# Around a helical phenylalanine: a nanobody for a DUF1667 domain

## The site and the starting nanobody

The most distinctive feature of this site is a phenylalanine on a helical stretch of the target, with alanines, lysines and an asparagine close by. The target is a DUF1667 domain-containing protein from Bacillota, and the binder is a nanobody, a single antibody domain that reaches its target mainly through three loops.

Target sequence: MKKEYTCIICPNGCELAAEIEGTRIIALEGAACNKGTEYVQQELVDPQRNIATSVLVINGDIPLVSVRLSNSIPKAKIFAVVNEIKSVKLMAPVMLGQIVIENVLGLNADVIATKQVGVKRVL

Starting nanobody sequence: QVQLVESGGGLVQSGDSLRLSCTASGRIDDIDAVGWYRQAPGKRRELVADIIIFKGPDYADSVKGRFTISRDNTKDTVYLQMNSLKPEDTAVYYCNAAIIEEFKVYWGKGTQVTVSS

Backbone model:
Amino acid sequence: MKKEYTCIICPNGCELAAEIEGTRIIALEGAACNKGTEYVQQELVDPQRNIATSVLVINGDIPLVSVRLSNSIPKAKIFAVVNEIKSVKLMAPVMLGQIVIENVLGLNADVIATKQVGVKRVL
Amino acid sequence: QVQLVESGGGLVQSGDSLRLSCTASGRIDDIDAVGWYRQAPGKRRELVADIIIFKGPDYADSVKGRFTISRDNTKDTVYLQMNSLKPEDTAVYYCNAAIIEEFKVYWGKGTQVTVSS
């Protein structure tokens, strides 16, 4: 089976043409260095992804704050992490960069807020 | 659509061994990761060990060298062999399965492991 990739390891952005059998690279064209092979192998075996989702904020000027992971984790573990995030409620104020969950699920990644949320003003 | 049933928990003494089993039923053809998480009293749930189908086994640092995860040939049962158990291993152990194409994660009900000194 043939697949195309763009290697993101360096600014060169090599366009790779790979011939694939299961998770095995049979042939690879277009790599300027052997980092292209490593990149394709990683994407086949254990793709890494980040998260963009929201957490409830109590007493905030808006009811939700966006969050992400401090670093990528295996794609296969993303939905377990989303489940953990959905269980969290924060009290305003929420600061930009605030750690919402430290070392989520023991995966060596923090859940961090990507927006500031102030305290609700109701007079 | 996927049901996970844990077994093998119990009360043991420090230094003992225990083997946990998790049997998956239902639509299991596309499981991308399966394994074990645990939650000790007053702590958040954490990864213990899992198998990502194309990568193989992964372990928390706290259990490396003591715990071994394995999977049977039919791929419907996952085992966690726990050797040299310590009181800090006391937790509810949960089986977990992830199916990326369904955007779903499944959890078992958990099995209690208690390690006394």

Residue numbers simply count along each chain as shown, not by an antibody scheme. The phenylalanine is the target's Phe79. In the starting model, the binder's Phe103 and Val105, both in the third loop, sat against it, and Val105 also touched the target's Ala80. Nearby, the binder's Ile100 lay on the target's Lys75 and Ala76.

The second loop held a different patch. Binder Asp50 formed a salt bridge with target Lys77, and binder Lys55 formed one with target Asp46. Between these charged pairs, binder Ile52 covered target Pro74 and Ala76, while binder Phe54 lay against target Thr23 and Val45. Framework residues Tyr37, Arg44, Arg45 and Leu47 reached the target's loop around Ile101, Leu105 and Leu107.

Whether a swap helped or hurt binding was judged by computation, as were all the structures, and no experiment has checked either. Each trial below altered the parent sequence, meaning the best design up to that point.

## The third loop over Phe79

Trial 1 combined three swaps: Ala33 to Val in the first loop, and Phe103 to Asp and Val105 to Gln in the third. Upon these swaps, the complex with the target was predicted to form less readily. Ala33 had made only marginal contact with target Ala76, whereas Phe103 and Val105 both lay on Phe79. The variant had no reliable modelled placement, so its new contacts are unknown. One possible reason is that two greasy contacts with Phe79 were exchanged for polar side chains. The parent sequence stayed as it was.

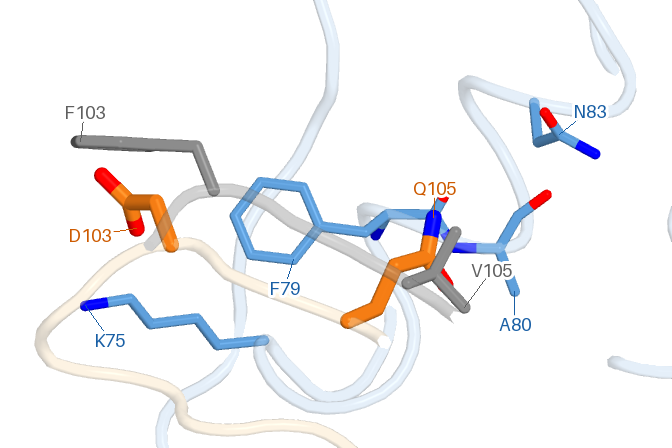
Val105 to Gln and Phe103 to Asp, with the old side chains gray, the new ones orange and target residues Lys75, Phe79, Ala80 and Asn83 blue. Each close-up shows one of several predicted models, with close polar atoms joined by dashes; the description keeps to bonds found in a majority of the models.

Trial 2 kept the same Phe103 to Asp and Val105 to Gln, but paired them with Ala98 to Val instead of the swap at 33. Once this variant is adopted, the binder is predicted to bind the target more tightly. Ala98 had merely grazed target Ala76; Val98 lay against Phe79. Asp103 still touched Phe79, and Gln105 added hydrogen bonds to the Phe79 backbone and to Asn83. The larger, greasy Val98 probably offset some of the hydrophobic surface lost at 103 and 105. Polar residues there were therefore not ruled out by the previous result, though the pair was never tried alone. All three swaps entered the parent sequence.

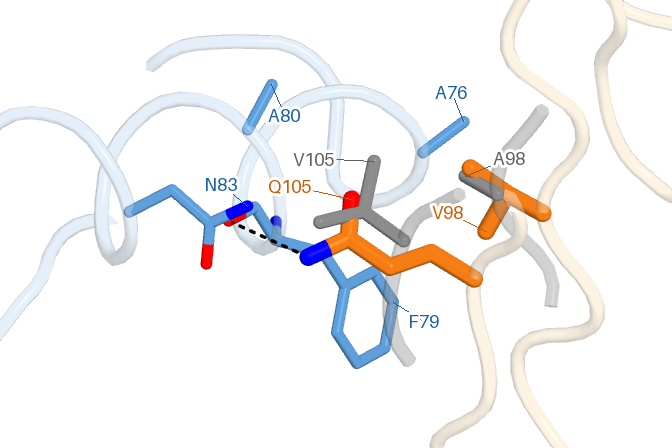
Val105 to Gln and Ala98 to Val, beside target residues Ala76, Phe79, Ala80 and Asn83.

## The second loop and its neighbors

Trial 3 brought Ile52 to Arg, Phe54 to Leu and Val98 to Glu. With these swaps, the association of this binder with the target seems, by prediction, to deteriorate sharply. Ile52 had covered Pro74 and Ala76, Phe54 had covered Thr23 and Val45, and Val98 had covered Phe79. No dependable pose emerged for the replacements. Putting charge at two greasy contacts is a likely cost, but the trial cannot divide the blame. The parent sequence was kept.

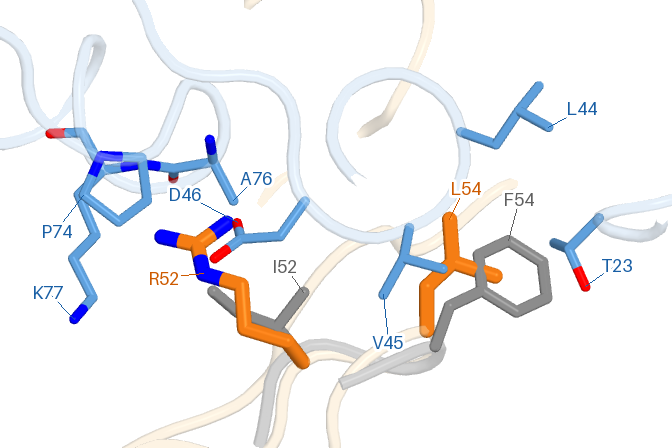
Phe54 to Leu and Ile52 to Arg, laid onto the earlier design's pose, near target residues Thr23, Leu44, Val45, Asp46, Pro74, Ala76 and Lys77.

Trial 4 joined Ala33 to Val, Ile52 to Thr and Gln105 to Glu. The combination may render the binder, relative to the parent sequence, much less potent at binding the target, according to the prediction. Ile52 had been a hydrophobic cover for Pro74 and Ala76, and Gln105 had bonded to the Phe79 backbone and Asn83. The altered contacts could not be modelled with confidence. Threonine is smaller and more polar than isoleucine, so weaker cover at 52 may have contributed. Nothing was carried forward.

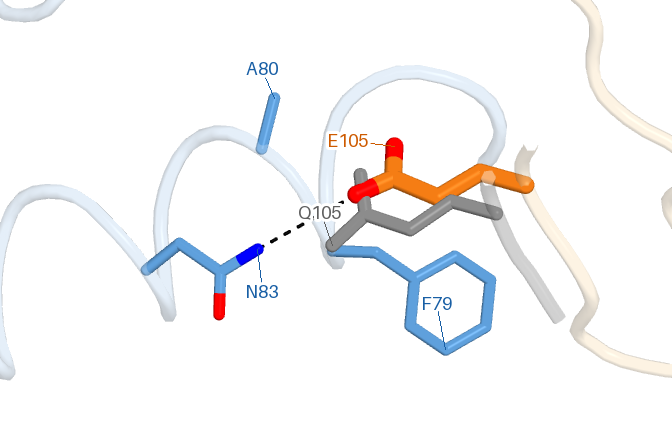
Gln105 to Glu, with target residues Phe79, Ala80 and Asn83.

Trial 5 made Phe54 to Gly, Lys55 to Val and Asp103 to Arg. As for this trio, the binder is predicted to end up binding far worse. Glycine has no side chain to replace the phenyl ring on Thr23 and Val45, and valine cannot form the salt bridge that Lys55 made with target Asp46. Either loss could plausibly matter, as could the reversed charge at 103, and the model offered no trustworthy new contacts to separate them. The parent sequence stood.

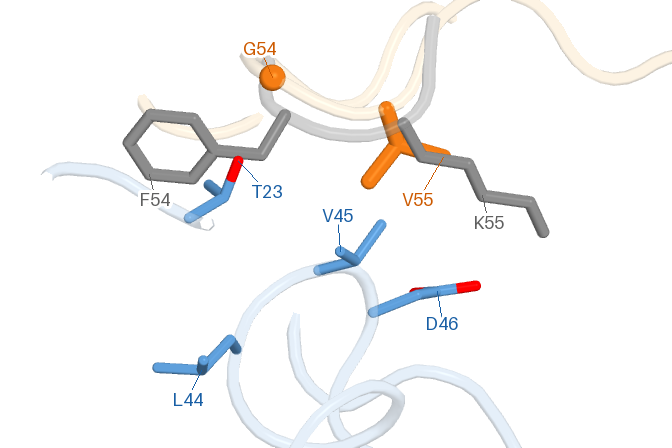
Lys55 to Val and Phe54 to Gly, near target residues Thr23, Leu44, Val45 and Asp46.

## Polar and aromatic choices at 103 and 105

Trial 6 changed Asp58 to Ala, Asp103 to Thr and Gln105 to Glu. Upon these swaps, the complex was predicted to form about as readily as before. Asp58 had no steady contact to lose. Thr103 stayed against Phe79, and Glu105 kept both its contact with Phe79 and its hydrogen bond to Asn83, while bonding to the backbone of Ala80 instead of Phe79. Binder Tyr37 also gained a hydrogen bond to target Lys77. The preserved contacts fit the unchanged outcome, and suggest that Glu105 alone was not what sank trial 4. With no gain, the parent sequence was retained.

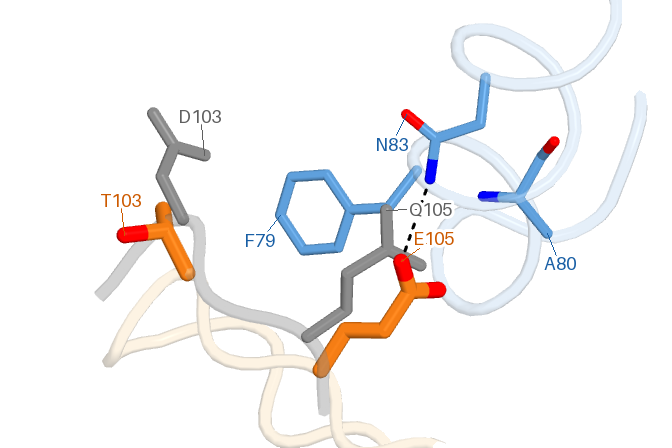
Gln105 to Glu and Asp103 to Thr, with target residues Phe79, Ala80 and Asn83.

Trial 7 put together Ala33 to Leu, Asp58 to Gly and Gln105 to Trp. Once this variant is adopted, the binder is predicted to bind the target much more loosely. Gln105 had combined contact with Phe79 and hydrogen bonds to its backbone and to Asn83; no sound placement was found for the tryptophan. Its far greater bulk may be hard to fit there, although the larger residue at 33 is also a suspect. None of the swaps was kept.

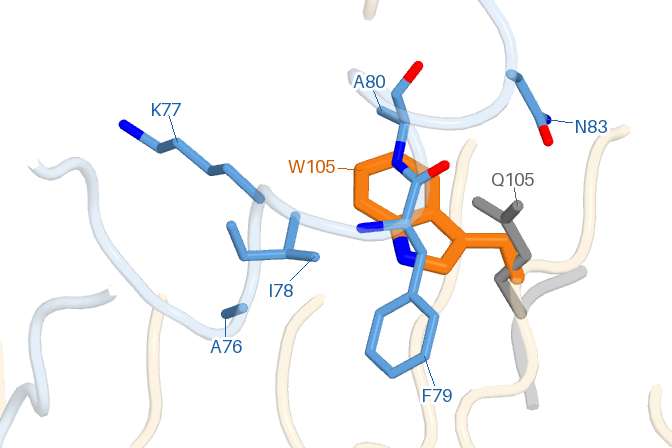
Gln105 to Trp, laid onto the earlier design's pose, near target residues Ala76, Lys77, Ile78, Phe79, Ala80 and Asn83.

## Position 100, beside Lys75 and Ala76

Trial 8 was a single swap, Ile100 to Phe. With it, the association of this binder with the target seems to improve in the computed ranking. Phe100 lay on the same two target residues as Ile100 had, Lys75 and Ala76, and binder Ile52 gave up its contact with Pro74. The contact list therefore shows no obvious gain, but a larger aromatic side chain may cover the same surface more fully. Because nothing else changed, the benefit belongs to this swap, and Phe100 joined the parent sequence.

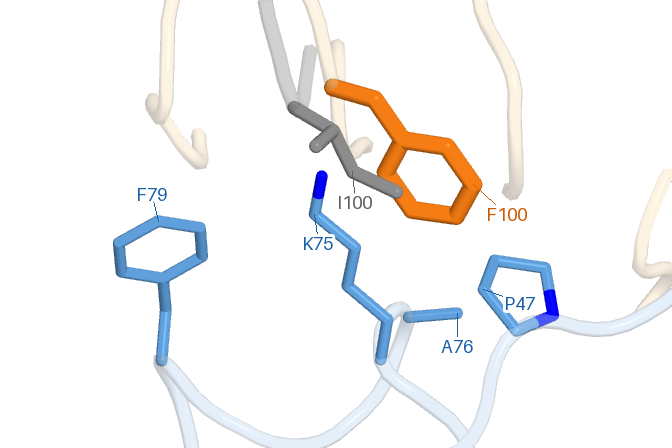
Ile100 to Phe, beside target residues Pro47, Lys75, Ala76 and Phe79.

## The first loop and position 99

Trial 9 used Ile31 to Phe, Ala33 to Val and Ile99 to Arg. Together they may render the binder, relative to the parent sequence, far less potent at binding the target, if the prediction holds. Yet Ile31 and Ile99 had no steady target contact, and Ala33 only a slight one with Ala76. With no reliable model of the variant, the contacts do not explain so large a loss. The parent sequence was unchanged.

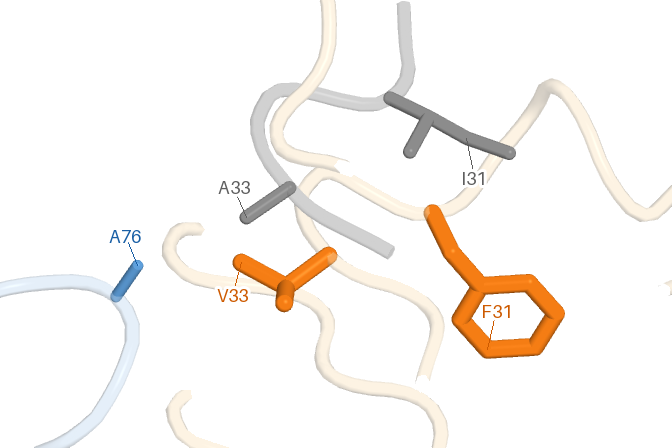
Ala33 to Val and Ile31 to Phe, with target residue Ala76.

Trial 10 grouped Ala33 to Val, Ile52 to Thr and Ile99 to Arg. As for this group, the binder is expected to end up binding worse. This time the contacts could be followed. Val33 settled onto Ala76, but Thr52 hardly reached that residue, which Ile52 had covered. Binder Asp58 gained a salt bridge with target Lys77, while Gln105 lost a hydrogen bond to the Ala80 backbone. Arg99 stayed clear of the target. The smaller, more polar Thr52 is a reasonable suspect, not an isolated one. The parent sequence remained.

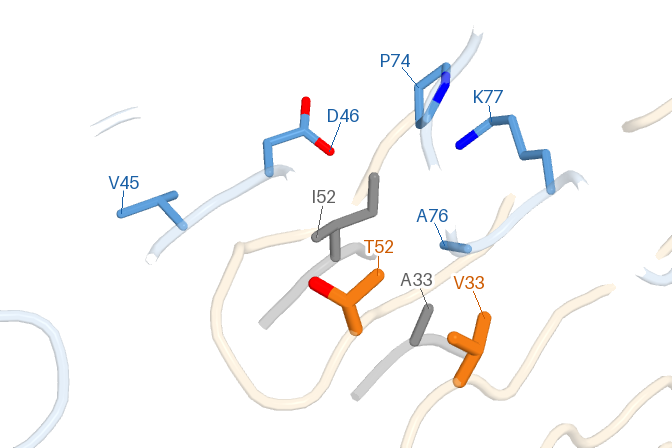
Ile52 to Thr and Ala33 to Val, near target residues Val45, Asp46, Pro74, Ala76 and Lys77.

## Charge, aromatic surface and residues off the interface

Trial 11 tested Asp50 to Tyr, Phe100 to Glu and Gln105 to Val. Upon these swaps, the complex was predicted to form much less readily. Asp50 had held Lys77 in a salt bridge, Phe100 had covered Lys75 and Ala76, and Gln105 had bonded to the backbones of Phe79 and Ala80. The variant's own contacts could not be resolved. Uncharged tyrosine cannot restore the salt bridge, which may explain part of the loss. The parent sequence was kept.

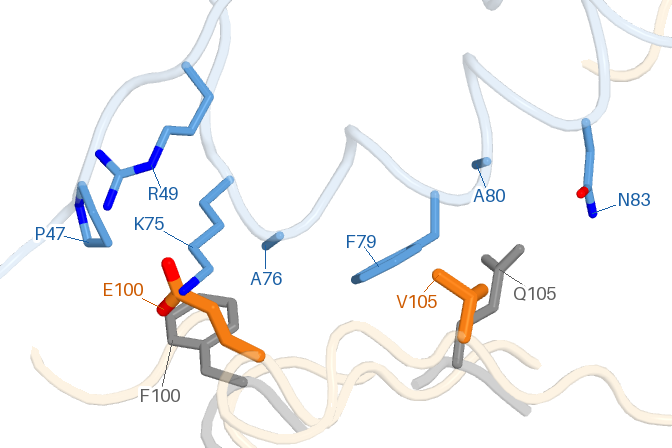
Phe100 to Glu and Gln105 to Val, laid onto the earlier design's pose, near target residues Pro47, Arg49, Lys75, Ala76, Phe79, Ala80 and Asn83.

Trial 12 introduced Asp29 to Ser, Ile53 to Thr and Ile99 to Arg. Once this variant is adopted, the binder is predicted to bind the target more tightly. None of the three positions had steady target contact before or after, and Gln105 even lost its hydrogen bond to the Ala80 backbone. The contacts leave the gain unexplained. Arg99 had appeared in two weaker combinations, so its company evidently mattered. Ser29, Thr53 and Arg99 all passed into the parent sequence.

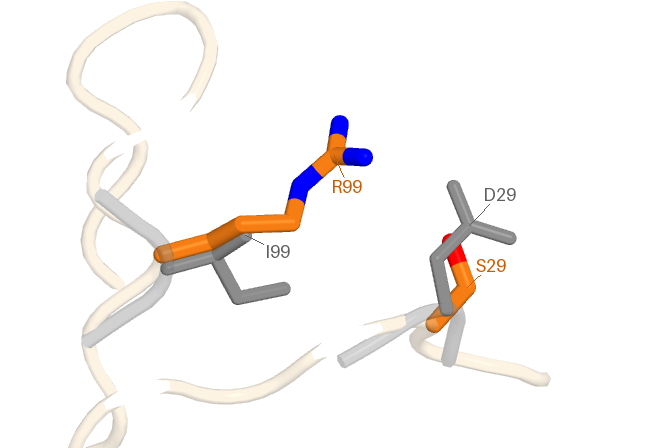
Asp29 to Ser and Ile99 to Arg, with no target residue close enough to be drawn.

Trial 13 set Phe54 to Tyr, Phe100 to Trp and Asp103 to Met. With these swaps, the association of this binder with the target seems to deteriorate severely, again by prediction. Tyr54 kept the contacts with Thr23 and Val45, and Met103 stayed on Phe79. Phe100 had by now been touching Pro47, Lys75, Ala76 and Phe79; Trp100 kept Lys75 and Phe79, gained Ile78, and lost the other two. The bulkier ring may fit less well, but these modest shifts do not account for the size of the drop. The parent sequence stood.

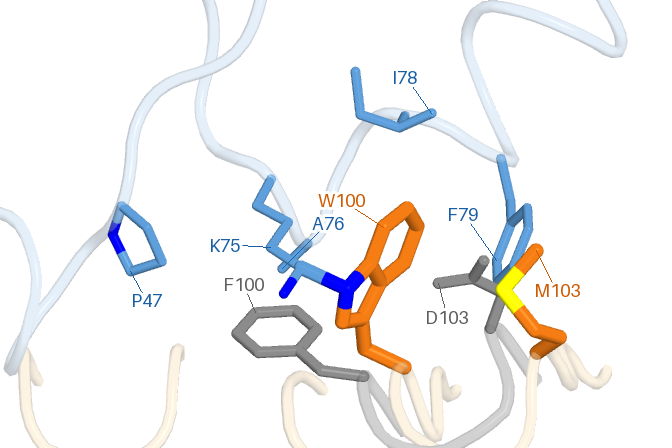
Phe100 to Trp and Asp103 to Met, with target residues Pro47, Lys75, Ala76, Ile78 and Phe79.

## Back to Asp46 and Phe79

Trial 14 paired Lys55 to Val with Asp103 to Met and Gln105 to Tyr. The set may render the binder, relative to the parent sequence, far less potent at binding the target, as computed. Lys55 had its salt bridge with Asp46, Asp103 its contact with Phe79, and Gln105 its hydrogen bond to Asn83. No convincing pose showed what replaced them. Losing the positive charge opposite Asp46 is one likely contributor among three changes. Nothing was adopted.

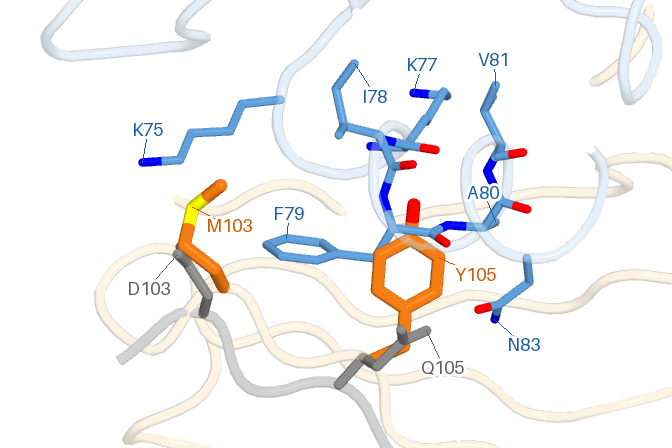
Gln105 to Tyr and Asp103 to Met, laid onto the earlier design's pose, near target residues Lys75, Lys77, Ile78, Phe79, Ala80, Val81 and Asn83.

Trial 15 made one swap, Asp103 to Leu. As for this change, the binder is predicted to end up binding far worse. Asp103 had rested against Phe79, and the leucine had no dependable modelled position. The two side chains are not very different in size, so the loss of polarity is the likelier reason. Here the effect can be assigned to position 103 itself. Asp103 stayed in the parent sequence.

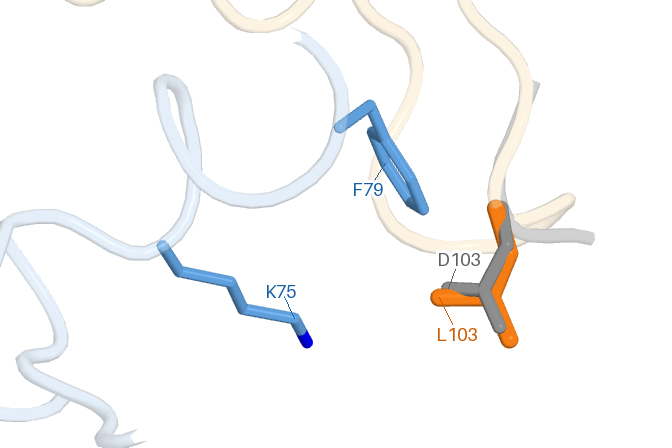
Asp103 to Leu, with target residues Lys75 and Phe79.

Trial 16 consisted of Phe54 to Asn, Val98 to Ile and Asp103 to Glu. Upon these swaps, the complex was predicted to form far less readily. Phe54 had lain on Thr23 and Val45, while Val98 and Asp103 had both touched Phe79. The new contacts could not be placed reliably. Small, polar asparagine is a poor substitute for a phenyl ring beside Val45, though the two subtler swaps may also have cost something. The parent sequence was left unchanged.

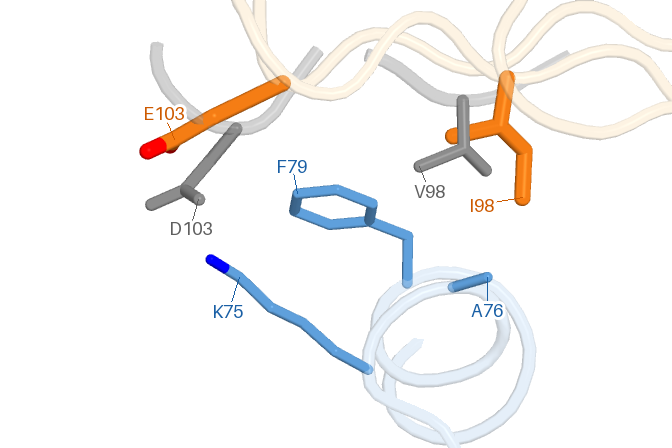
Val98 to Ile and Asp103 to Glu, near target residues Lys75, Ala76 and Phe79.

## The final design

The best design overall was the parent sequence set in trial 12. It differs from the start by Ser29, Thr53, Val98, Arg99, Phe100, Asp103 and Gln105, and it is predicted to bind far better than the starting nanobody. Its modelled interface carries moderate confidence.

Final nanobody sequence: QVQLVESGGGLVQSGDSLRLSCTASGRISDIDAVGWYRQAPGKRRELVADIITFKGPDYADSVKGRFTISRDNTKDTVYLQMNSLKPEDTAVYYCNAVRFEEDKQYWGKGTQVTVSS

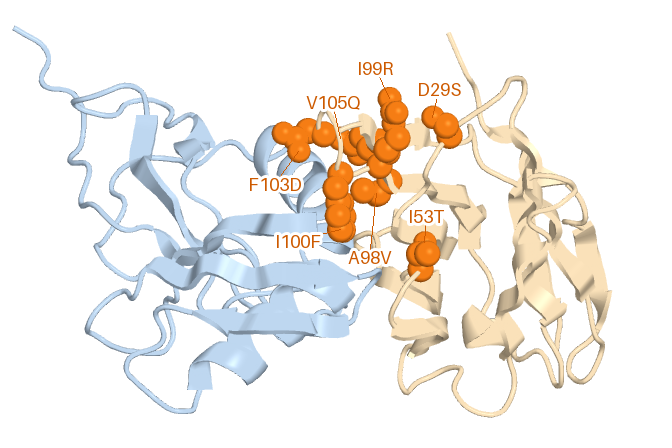
The whole final complex, with the target pale blue, the binder pale orange and the side chains that differ from the start shown as orange spheres.

## What this target wants from a binder

Around the target's Phe79, the predictions favor a mix of greasy and polar side chains. Valine at 98 served well, while glutamate and isoleucine there appeared only in losing combinations. Position 100 favors phenylalanine: its gain over isoleucine was isolated, whereas glutamate and tryptophan fell short in company. Position 103 favors a short polar residue. Aspartate was far better than leucine in a direct comparison, and threonine was tolerated; arginine, methionine and glutamate all came with losses, but never alone. At 105, glutamine can touch Phe79 and bond to Asn83. Glutamate can do the same and held up once, while tryptophan, tyrosine and a return to valine featured only in poor combinations.

In the second loop, the predictions favor keeping Asp50 opposite Lys77, Lys55 opposite Asp46, Ile52 over Ala76 and Phe54 against Thr23 and Val45. Every variant that altered one of these four ranked lower, always with other swaps present, so the case for each is strong suspicion, not proof. Position 33 calls for similar caution: enlarging its alanine never accompanied a gain.

Finally, residues without target contact still deserve attention. The swaps at 29, 53 and 99 helped as a group for reasons the contacts do not reveal, and Arg99 did not rescue other combinations. The safest course the predictions suggest is to keep the charged pairs and the aromatic cover, avoid greasy or oversized replacements at 103 and 105, and test swaps singly wherever credit is still shared.